# Designing a minibinder for a Chitinophaga histidine phosphatase family protein

The target is a histidine phosphatase family protein from Chitinophaga, and the sequence used may cover just one domain of it.

Target sequence: MRYVVILLLSCMACQQPLTERQPVPVSEDSTFLTGVFYLVRHAQECDSTMLTDSGYAKAGALYRFLKDSGVQRIYITPNSSARETAESLRTYAQIDTVTYTPDSSGEDLLYEITRREDWGKRLLIIGQQKTLVPVIRSLKAKAPVDSVKETDYSSLFIVRKSRDTAMCKRIRY

The starting design is a 66-residue minibinder: QLKINPNMSEEENLDVAAKELVERIKKGEPKETIAKLAKEFAEALGPDASESLNKRVKMLGEAAKA

Folding the sequences together gives this model.
Amino acid sequence: MRYVVILLLSCMACQQPLTERQPVPVSEDSTFLTGVFYLVRHAQECDSTMLTDSGYAKAGALYRFLKDSGVQRIYITPNSSARETAESLRTYAQIDTVTYTPDSSGEDLLYEITRREDWGKRLLIIGQQKTLVPVIRSLKAKAPVDSVKETDYSSLFIVRKSRDTAMCKRIRY
Amino acid sequence: QLKINPNMSEEENLDVAAKELVERIKKGEPKETIAKLAKEFAEALGPDASESLNKRVKMLGEAAKA
Repeated sequence: MRYVVILLLSCMACQQPLTERQPVPVSEDSTFLTGVFYLVRHAQECDSTMLTDSGYAKAGALYRFLKDSGVQRIYITPNSSARETAESLRTYAQIDTVTYTPDSSGEDLLYEITRREDWGKRLLIIGQQKTLVPVIRSLKAKAPVDSVKETDYSSLFIVRKSRDTAMCKRIRY
Repeated sequence: QLKINPNMSEEENLDVAAKELVERIKKGEPKETIAKLAKEFAEALGPDASESLNKRVKMLGEAAKA
């Protein structure tokens, strides 16, 4: 009787060791990634990956809008335009800035957040035109738009995520 | 007046210098004085520092607008 019970538990435990490896979080496993997420596209750039004059003005507006919002870390794509978009927040507000790789699903961003234990925090995500909506959806929120327009550099998406809910709204800055 | 701090990284030196230059601009110091300080600091720091310093001053100046 005890040996049979132990045998059945051993079969279930064999499947449990496959879950001991820390799986890379994907959209289905993002329930623990709680917090407040501010998402913006990097500011306007020219062909040389420098910001335009409008891009520098937009980065300044982002700083003025978010400097007192309690952002604890900034996640940027590894291009110079994203870095310049974050620069005043990094320098004046002294907010730690780290990189992630843009992808079509947001998986690398969620991995980078997970490995730093950045859940339950207020984060700024600077991304690209085509990656913002996928990231919002990977956080289990309904995106308020199907896509970010090529000319839109003024949308700020705010995702408020708990274990039970994820809400996203868009504001202009 | 802008001095390189050898105990700080190049990036930290650029951050400190850019903040100081923006403050001098806000106080209304002459443009020629600002440009001279920036040039001398960047030349002392390294071969690519002038572009980085000028960009940082521009970015921080935009952020400092009311």

The site is mostly helical. One stretch of the target supplies D53, Y56, A57, G60, Y63 and R64, another supplies E84, E87, S88, R90, T91 and Y92, and T49 and M50 lie in a loop. The binder faces this mix of charged and aromatic side chains with its first and third helices.

All structures here are computed, and every binding outcome is judged from those models, with nothing measured. Each mutant is built on and compared with the reference, meaning the best design up to that point.

## 1. K65S

Does K65S weaken or strengthen predicted binding? It weakens it greatly, and the starting design remains the reference.

The binder's K65 sits in a loop near the end of the chain and only grazes target R64. With the shorter, uncharged serine, the binder cannot be placed reliably on the target. So faint a contact does not explain so large a loss.

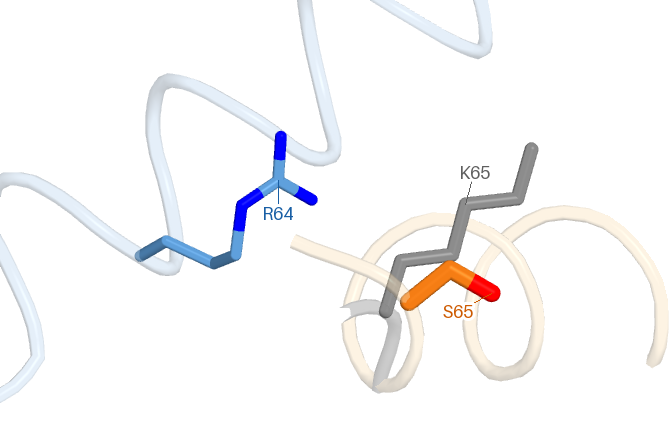
K65S beside target R64, with the mutant overlaid on the earlier pose, the old side chain in gray, the new one in orange and the target in blue. Throughout, dashed lines are the polar contacts of just the one model drawn; a bond that most other predictions lack is treated as absent in the text.

## 2. E62D

Is the binder worse than the reference after E62D? Yes, it is predicted to bind far worse, and the substitution is dropped.

E62, in the binder's third helix, rests against target Y56 and A57 and has a backbone hydrogen bond with target R64. The mutant has no dependable binding pose. Aspartate keeps the charge but is one carbon shorter and less suited to helices, so reach or helix stability may matter here.

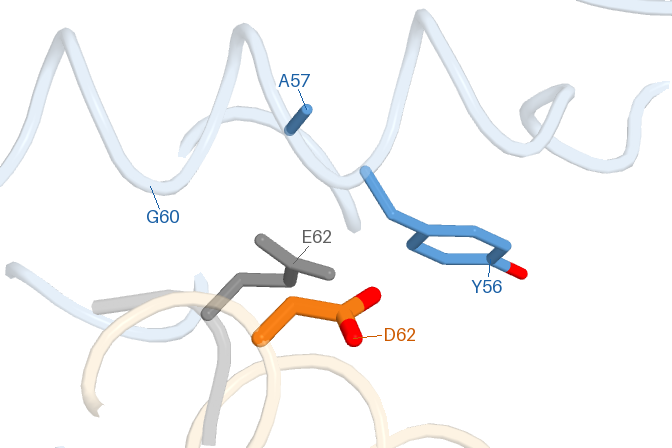
E62D near target Y56, A57 and G60, with the mutant overlaid on the earlier pose.

## 3. K19Y and E62L

Does the mutant with K19Y and E62L represent an improvement? No, it is a large regression in predicted binding, and neither substitution is kept.

K19, in the binder's first helix, lies against target T91 and Y92 and hydrogen-bonds to the backbone of T91. Tyrosine puts a bulky ring there, while leucine removes the charge from binder position 62, beside target Y56. No convincing complex emerges, and either change could be responsible.

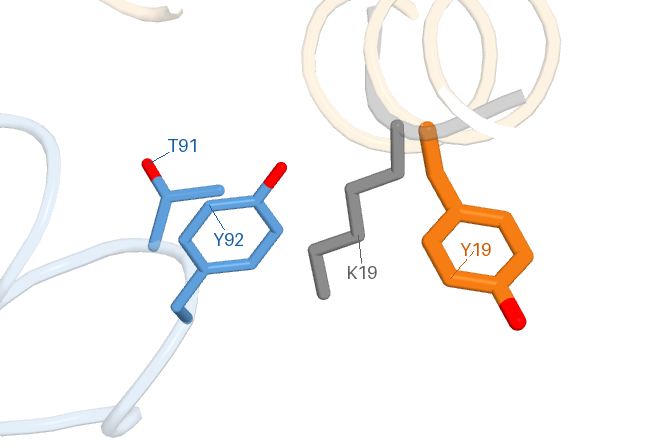
K19Y near target T91 and Y92, with the mutant overlaid on the earlier pose.

## 4. R56Y

Does R56Y make this a weaker binder? Yes, much weaker in the prediction, so the reference stands.

The binder's R56, in the third helix, forms a salt bridge with target E87, though it also sits near the like-charged target R90. With tyrosine, the binder's placement becomes uncertain. A neutral ring cannot supply the salt bridge, which suggests that this attraction outweighs the nearby repulsion.

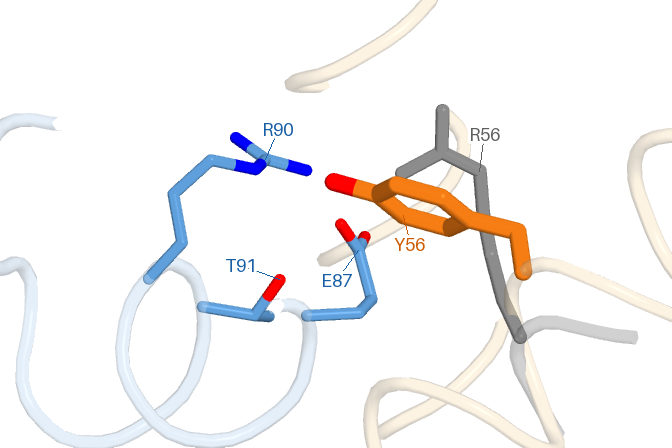
R56Y among target E87, R90 and T91, with the mutant overlaid on the earlier pose.

## 5. R56E

What is the verdict on R56E? It is strongly detrimental to predicted binding and is discarded.

Glutamate might in principle pair with target R90, but it also puts a negative charge where the binder's arginine paired with target E87. The model finds no trustworthy pose. As with tyrosine, losing the partner for E87 is a plausible cause.

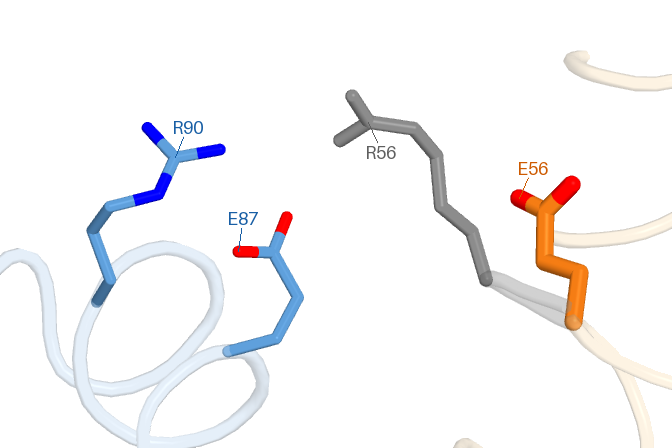
R56E with target E87 and R90.

## 6. K58L and K65F

True or false: K58L with K65F would boost affinity? False; predicted affinity falls sharply, and the reference is unchanged.

K58, in the binder's third helix, makes a salt bridge with target D53 and leans on target Y56. Leucine could cover a ring but cannot pair with an acid. Phenylalanine, meanwhile, replaces the loop lysine that brushes target R64. The mutant does not dock convincingly, and since position 65 has already proved sensitive, the salt bridge cannot be singled out.

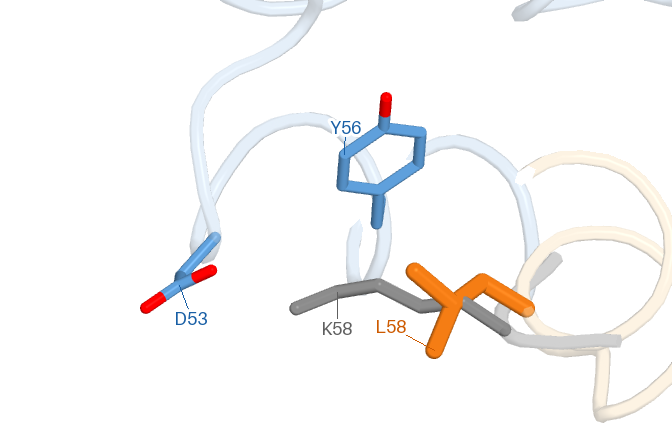
K58L beside target D53 and Y56, with the mutant overlaid on the earlier pose.

## 7. I4P

Does I4P weaken or strengthen predicted binding? It strengthens it greatly, and this mutant becomes the reference.

Position 4 is in a loop near the start of the binder, and neither isoleucine nor proline makes lasting contact with the target. The contacts therefore do not explain the gain. Proline restricts the backbone and might steady the approach to the first helix, but that is conjecture.

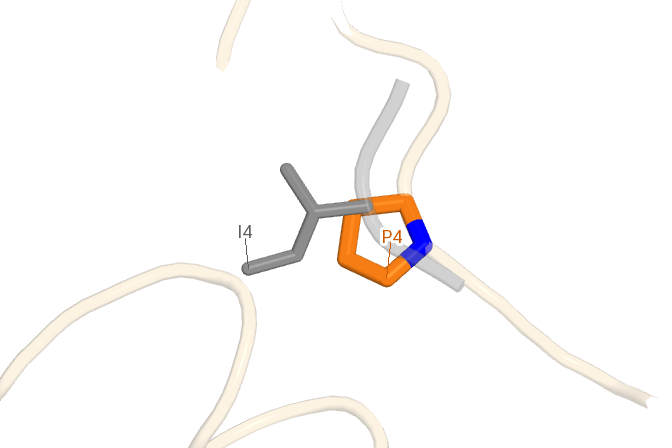
I4P, with no target residue close enough to draw.

## 8. K19L and K58E

Is the binder worse than the new reference after K19L and K58E? Yes, it is expected to bind far worse, and only I4P carries forward.

In this reference, binder K19 lies against target T91 and Y92, a contact leucine might also offer. Glutamate at binder position 58, however, sets an acid where lysine paired with target D53. No reliable pose results. The charge reversal is a reasonable suspect, though the two effects cannot be separated.

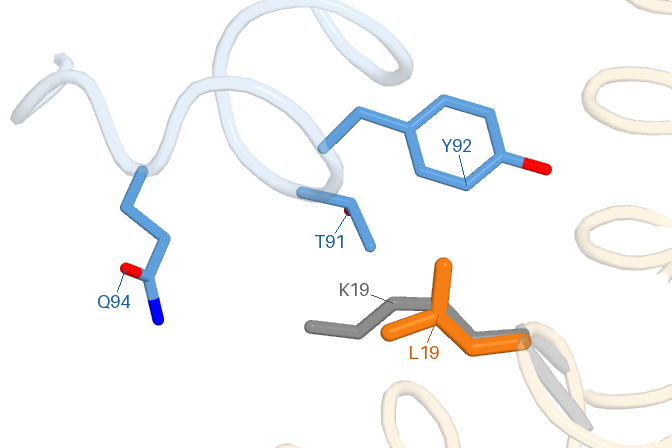
K19L near target T91, Y92 and Q94, with the mutant overlaid on the earlier pose.

## 9. V22F

Does the V22F mutant represent an improvement? No, predicted binding regresses badly, and valine stays.

V22, in the binder's first helix, just skims target Y92. Phenylalanine reaches both Y63 and Y92 of the target, and binder K65 settles against target R64. But binder E11 loses its salt bridge to target R90, binder D15 leaves target T91, and binder K19 leaves target Y92. The larger ring seems to win local contact by displacing the rest of its helix.

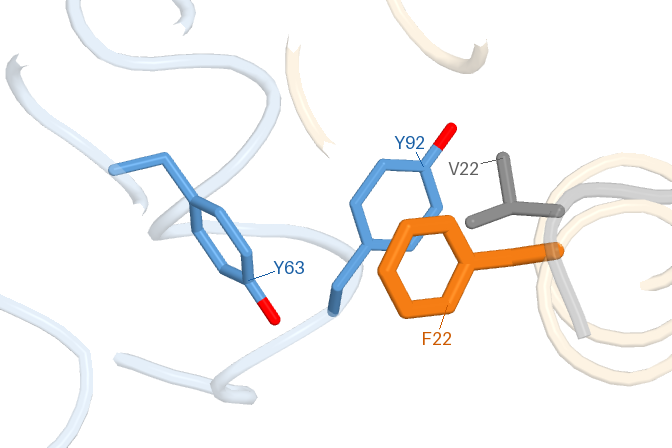
V22F with target Y63 and Y92, with the old binder overlaid on the new pose.

## 10. K19E

Does K19E make this a weaker binder? Yes, the modelled binding is much weaker, and the substitution is set aside.

Unlike lysine, glutamate makes no steady contact with target T91 and Y92. Binder E11 and D15 both lose their salt bridges to target R90. Binder K65 gains contact with target R64 and D15 escapes the like charge of target E87, but these do not compensate. Position 19 appears to help hold the first helix against the site.

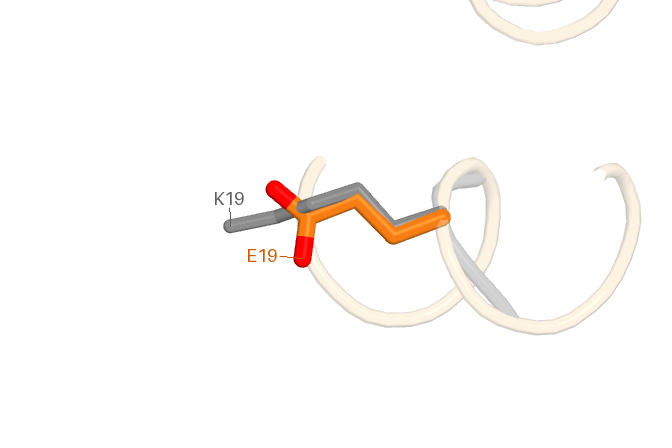
K19E, with the old binder overlaid on the new pose and no target residue close enough to draw.

## 11. K19G

What is the verdict on K19G? It is highly detrimental in the prediction, so the reference holds.

Glycine has no side chain to lay against target T91 and Y92, and it also tends to loosen helices. The surrounding changes match those of K19E, including the loss of the salt bridges to target R90. This suggests that the missing contact, more than glutamate's charge alone, lies behind both results.

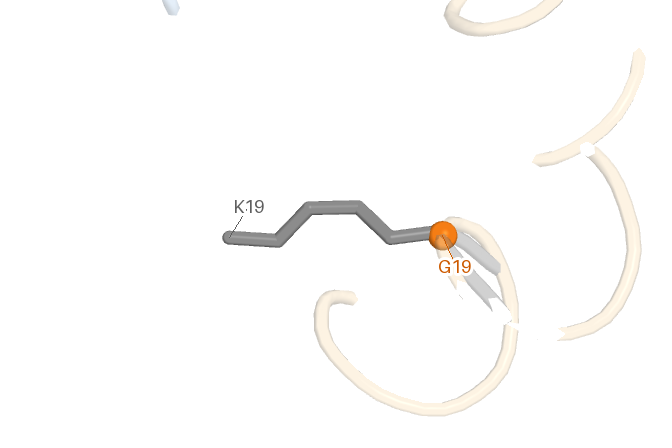
K19G, with the old binder overlaid on the new pose and no target residue near enough to show.

## 12. E62D with P4 in place

True or false: E62D would boost the affinity of the current reference? False; computed affinity drops steeply, and glutamate is retained.

Binder E62 still meets target Y56, A57 and R64, and shortening it again leaves the pose unresolved. The same result in both backgrounds supports the idea that charge alone is not enough at this position.

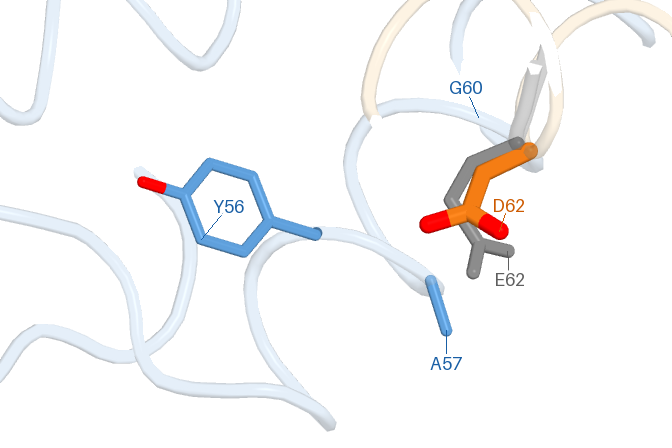
E62D beside target Y56, A57 and G60.

## 13. E11S and K65F

Do E11S and K65F together weaken or strengthen predicted binding? They weaken it greatly, and both are dropped.

Serine in the binder's first helix cannot replace the salt bridge from E11 to target R90, and phenylalanine loses the light touch of K65 on target R64. Neither new residue holds a contact, and binder R56 also loses its salt bridge to target E87. The charged network seems to suffer more widely, though neither substitution can be blamed alone.

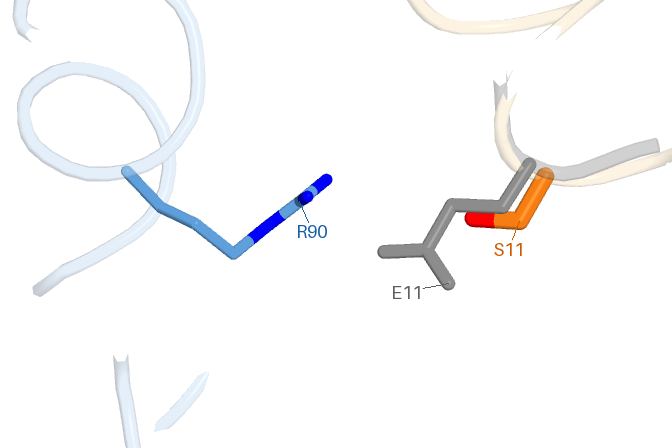
E11S with target R90.

## 14. D15Y and L60F

Is the binder worse than the reference after D15Y and L60F? Yes, it is predicted to bind far worse, and the pair is rejected.

Binder D15, in the first helix, pairs with target R90 and touches T91, despite sitting near the target's acidic E87. Binder L60, in the third helix, nestles against target S88, T91 and Y92. With rings at both positions, there is no credible pose. Crowding around T91, the lost salt bridge or both could account for it.

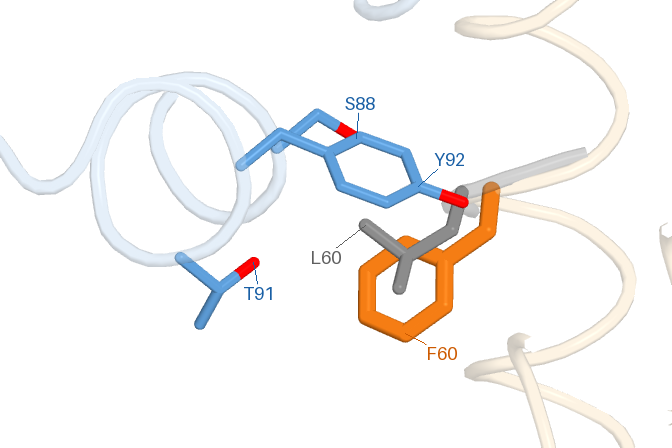
L60F with target S88, T91 and Y92.

## 15. A63R

Does the A63R mutant represent an improvement? No, it is a major regression in modelled binding, and alanine stays.

The binder's small A63, in the third helix, fits against target Y63 and Y92. With arginine, the model cannot settle on a complex. A long, charged side chain probably lacks room by those rings, and it would also bring positive charge toward target R64.

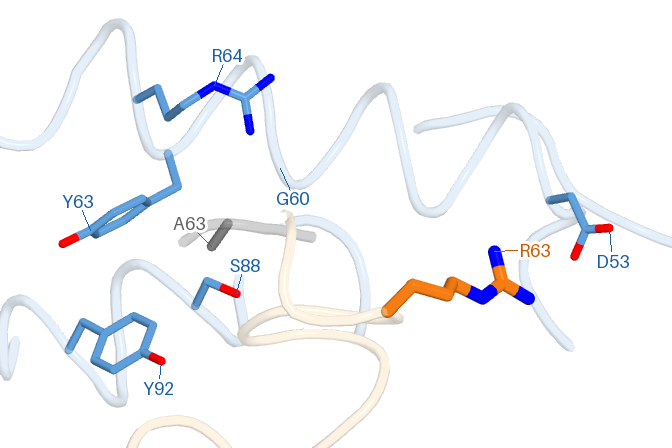
A63R among target D53, G60, Y63, R64, S88 and Y92, with the mutant overlaid on the earlier pose.

## 16. M59I

Does M59I make this a weaker binder? No, a stronger one by prediction, and it joins I4P in the new reference.

At this position in the binder's third helix, both methionine and isoleucine lie against target Y56, E84 and E87, with a backbone hydrogen bond to target S88. The unchanged partners leave the gain unexplained. One possibility is that the branched, less flexible isoleucine gives up less freedom on binding.

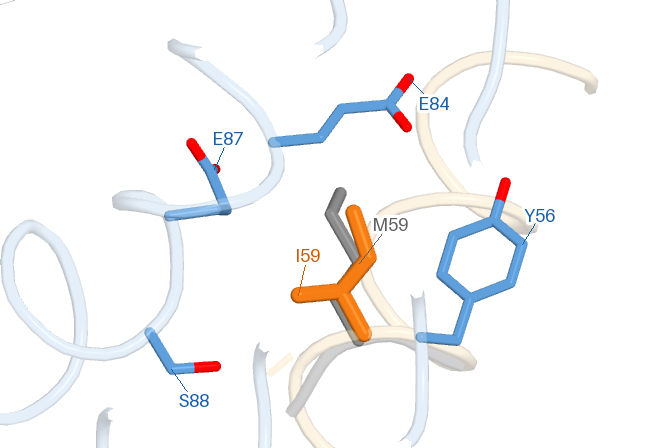
M59I with target Y56, E84, E87 and S88.

## 17. R56D and L60Y

What is the verdict on R56D with L60Y? The pair is predicted to be very detrimental and is not kept.

Aspartate replaces the binder's partner for target E87 with a like charge. Tyrosine adds bulk where binder L60 fits against target S88, T91 and Y92 and has a backbone hydrogen bond with Y92. No reliable placement is found. The result agrees with the earlier losses at position 56, so it says little about tyrosine alone.

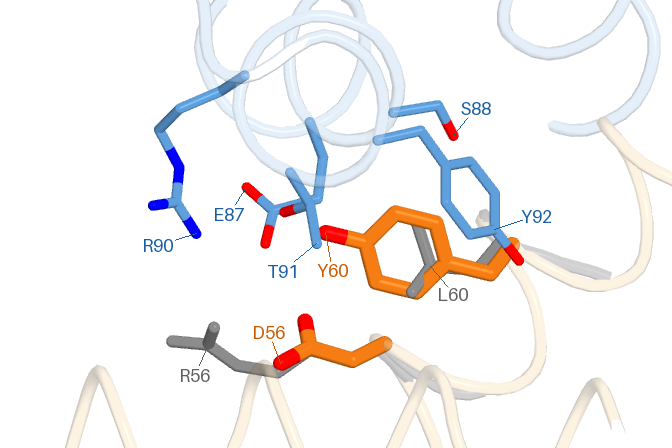
L60Y and R56D near target E87, S88, R90, T91 and Y92, with the mutant overlaid on the earlier pose.

## 18. R56E and L60K

True or false: R56E with L60K would boost affinity? False; expected affinity goes far down, and the reference stays.

Binder E56 presses against target E87, putting like charges together where there was a salt bridge. Binder K60 hydrogen-bonds to target T91 and touches Y92 but loses leucine's contact with S88. Binder D15 also loses its salt bridge to target R90, and binder I59 its backbone hydrogen bond to target S88. The new polar contact appears to be a poor trade, though the two effects are entangled.

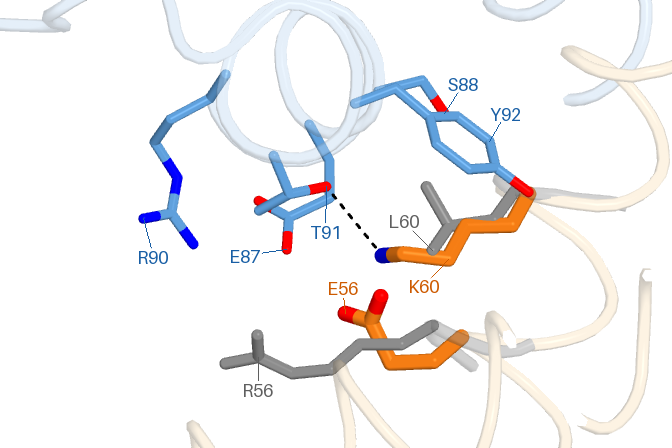
L60K and R56E with target E87, S88, R90, T91 and Y92.

## 19. K19I and K58R

Do K19I and K58R together weaken or strengthen predicted binding? They strengthen it, and both enter the reference.

Binder I19 keeps the contact with target T91 and Y92, showing that a positive charge is not essential for it. Binder R58 keeps both the salt bridge to target D53 and the contact with target Y56. Isoleucine offers a compact nonpolar surface, and arginine a flat charged group that suits an acid beside a ring. Either could help, but neither was tested alone.

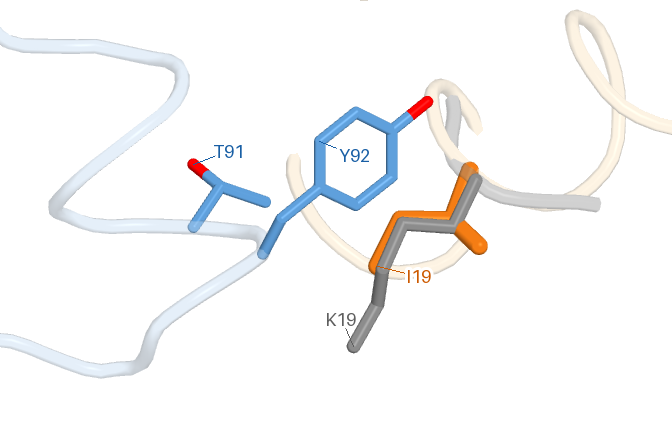
K19I beside target T91 and Y92.

## The best design

The best design carries I4P, K19I, K58R and M59I. It is predicted to bind far better than the start, and its interface is modelled with confidence.

Final sequence: QLKPNPNMSEEENLDVAAIELVERIKKGEPKETIAKLAKEFAEALGPDASESLNKRVRILGEAAKA

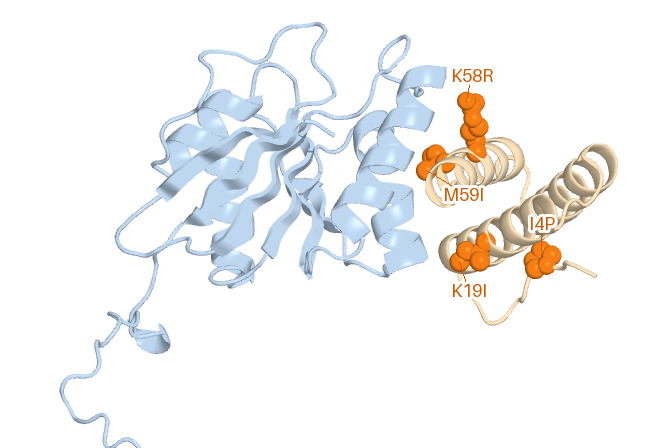
The whole final complex, with the target in pale blue, the binder in pale orange and the side chains that differ from the start as orange spheres.

## What does this target want from a binder?

The predictions favor matched charges around a snug, largely nonpolar center. Acidic binder residues at 11 and 15 pair with target R90, while basic ones at 55, 56 and 58 pair with target E84, E87 and D53, respectively. Of these, R56 has the most direct support, since replacing it alone does heavy damage; K55 is untested.

In the center, the models favor binder I59 against target Y56, E84 and E87, and a small A63 against target Y63 and Y92. The best design also keeps L60 by target S88, T91 and Y92, although its replacements were tried only in pairs. Binder position 19 appears to need a side chain that stays against target T91 and Y92, as lysine and isoleucine do, and position 62 prefers glutamate to aspartate beside target Y56. P4 and K65 are favored too, for reasons the contacts do not reveal.

The predictions argue against removing or reversing the paired charges, putting glycine or glutamate at binder position 19, and forcing large side chains into positions 22 and 63. The interface changes they reward keep the existing partners and alter the side chain that meets them.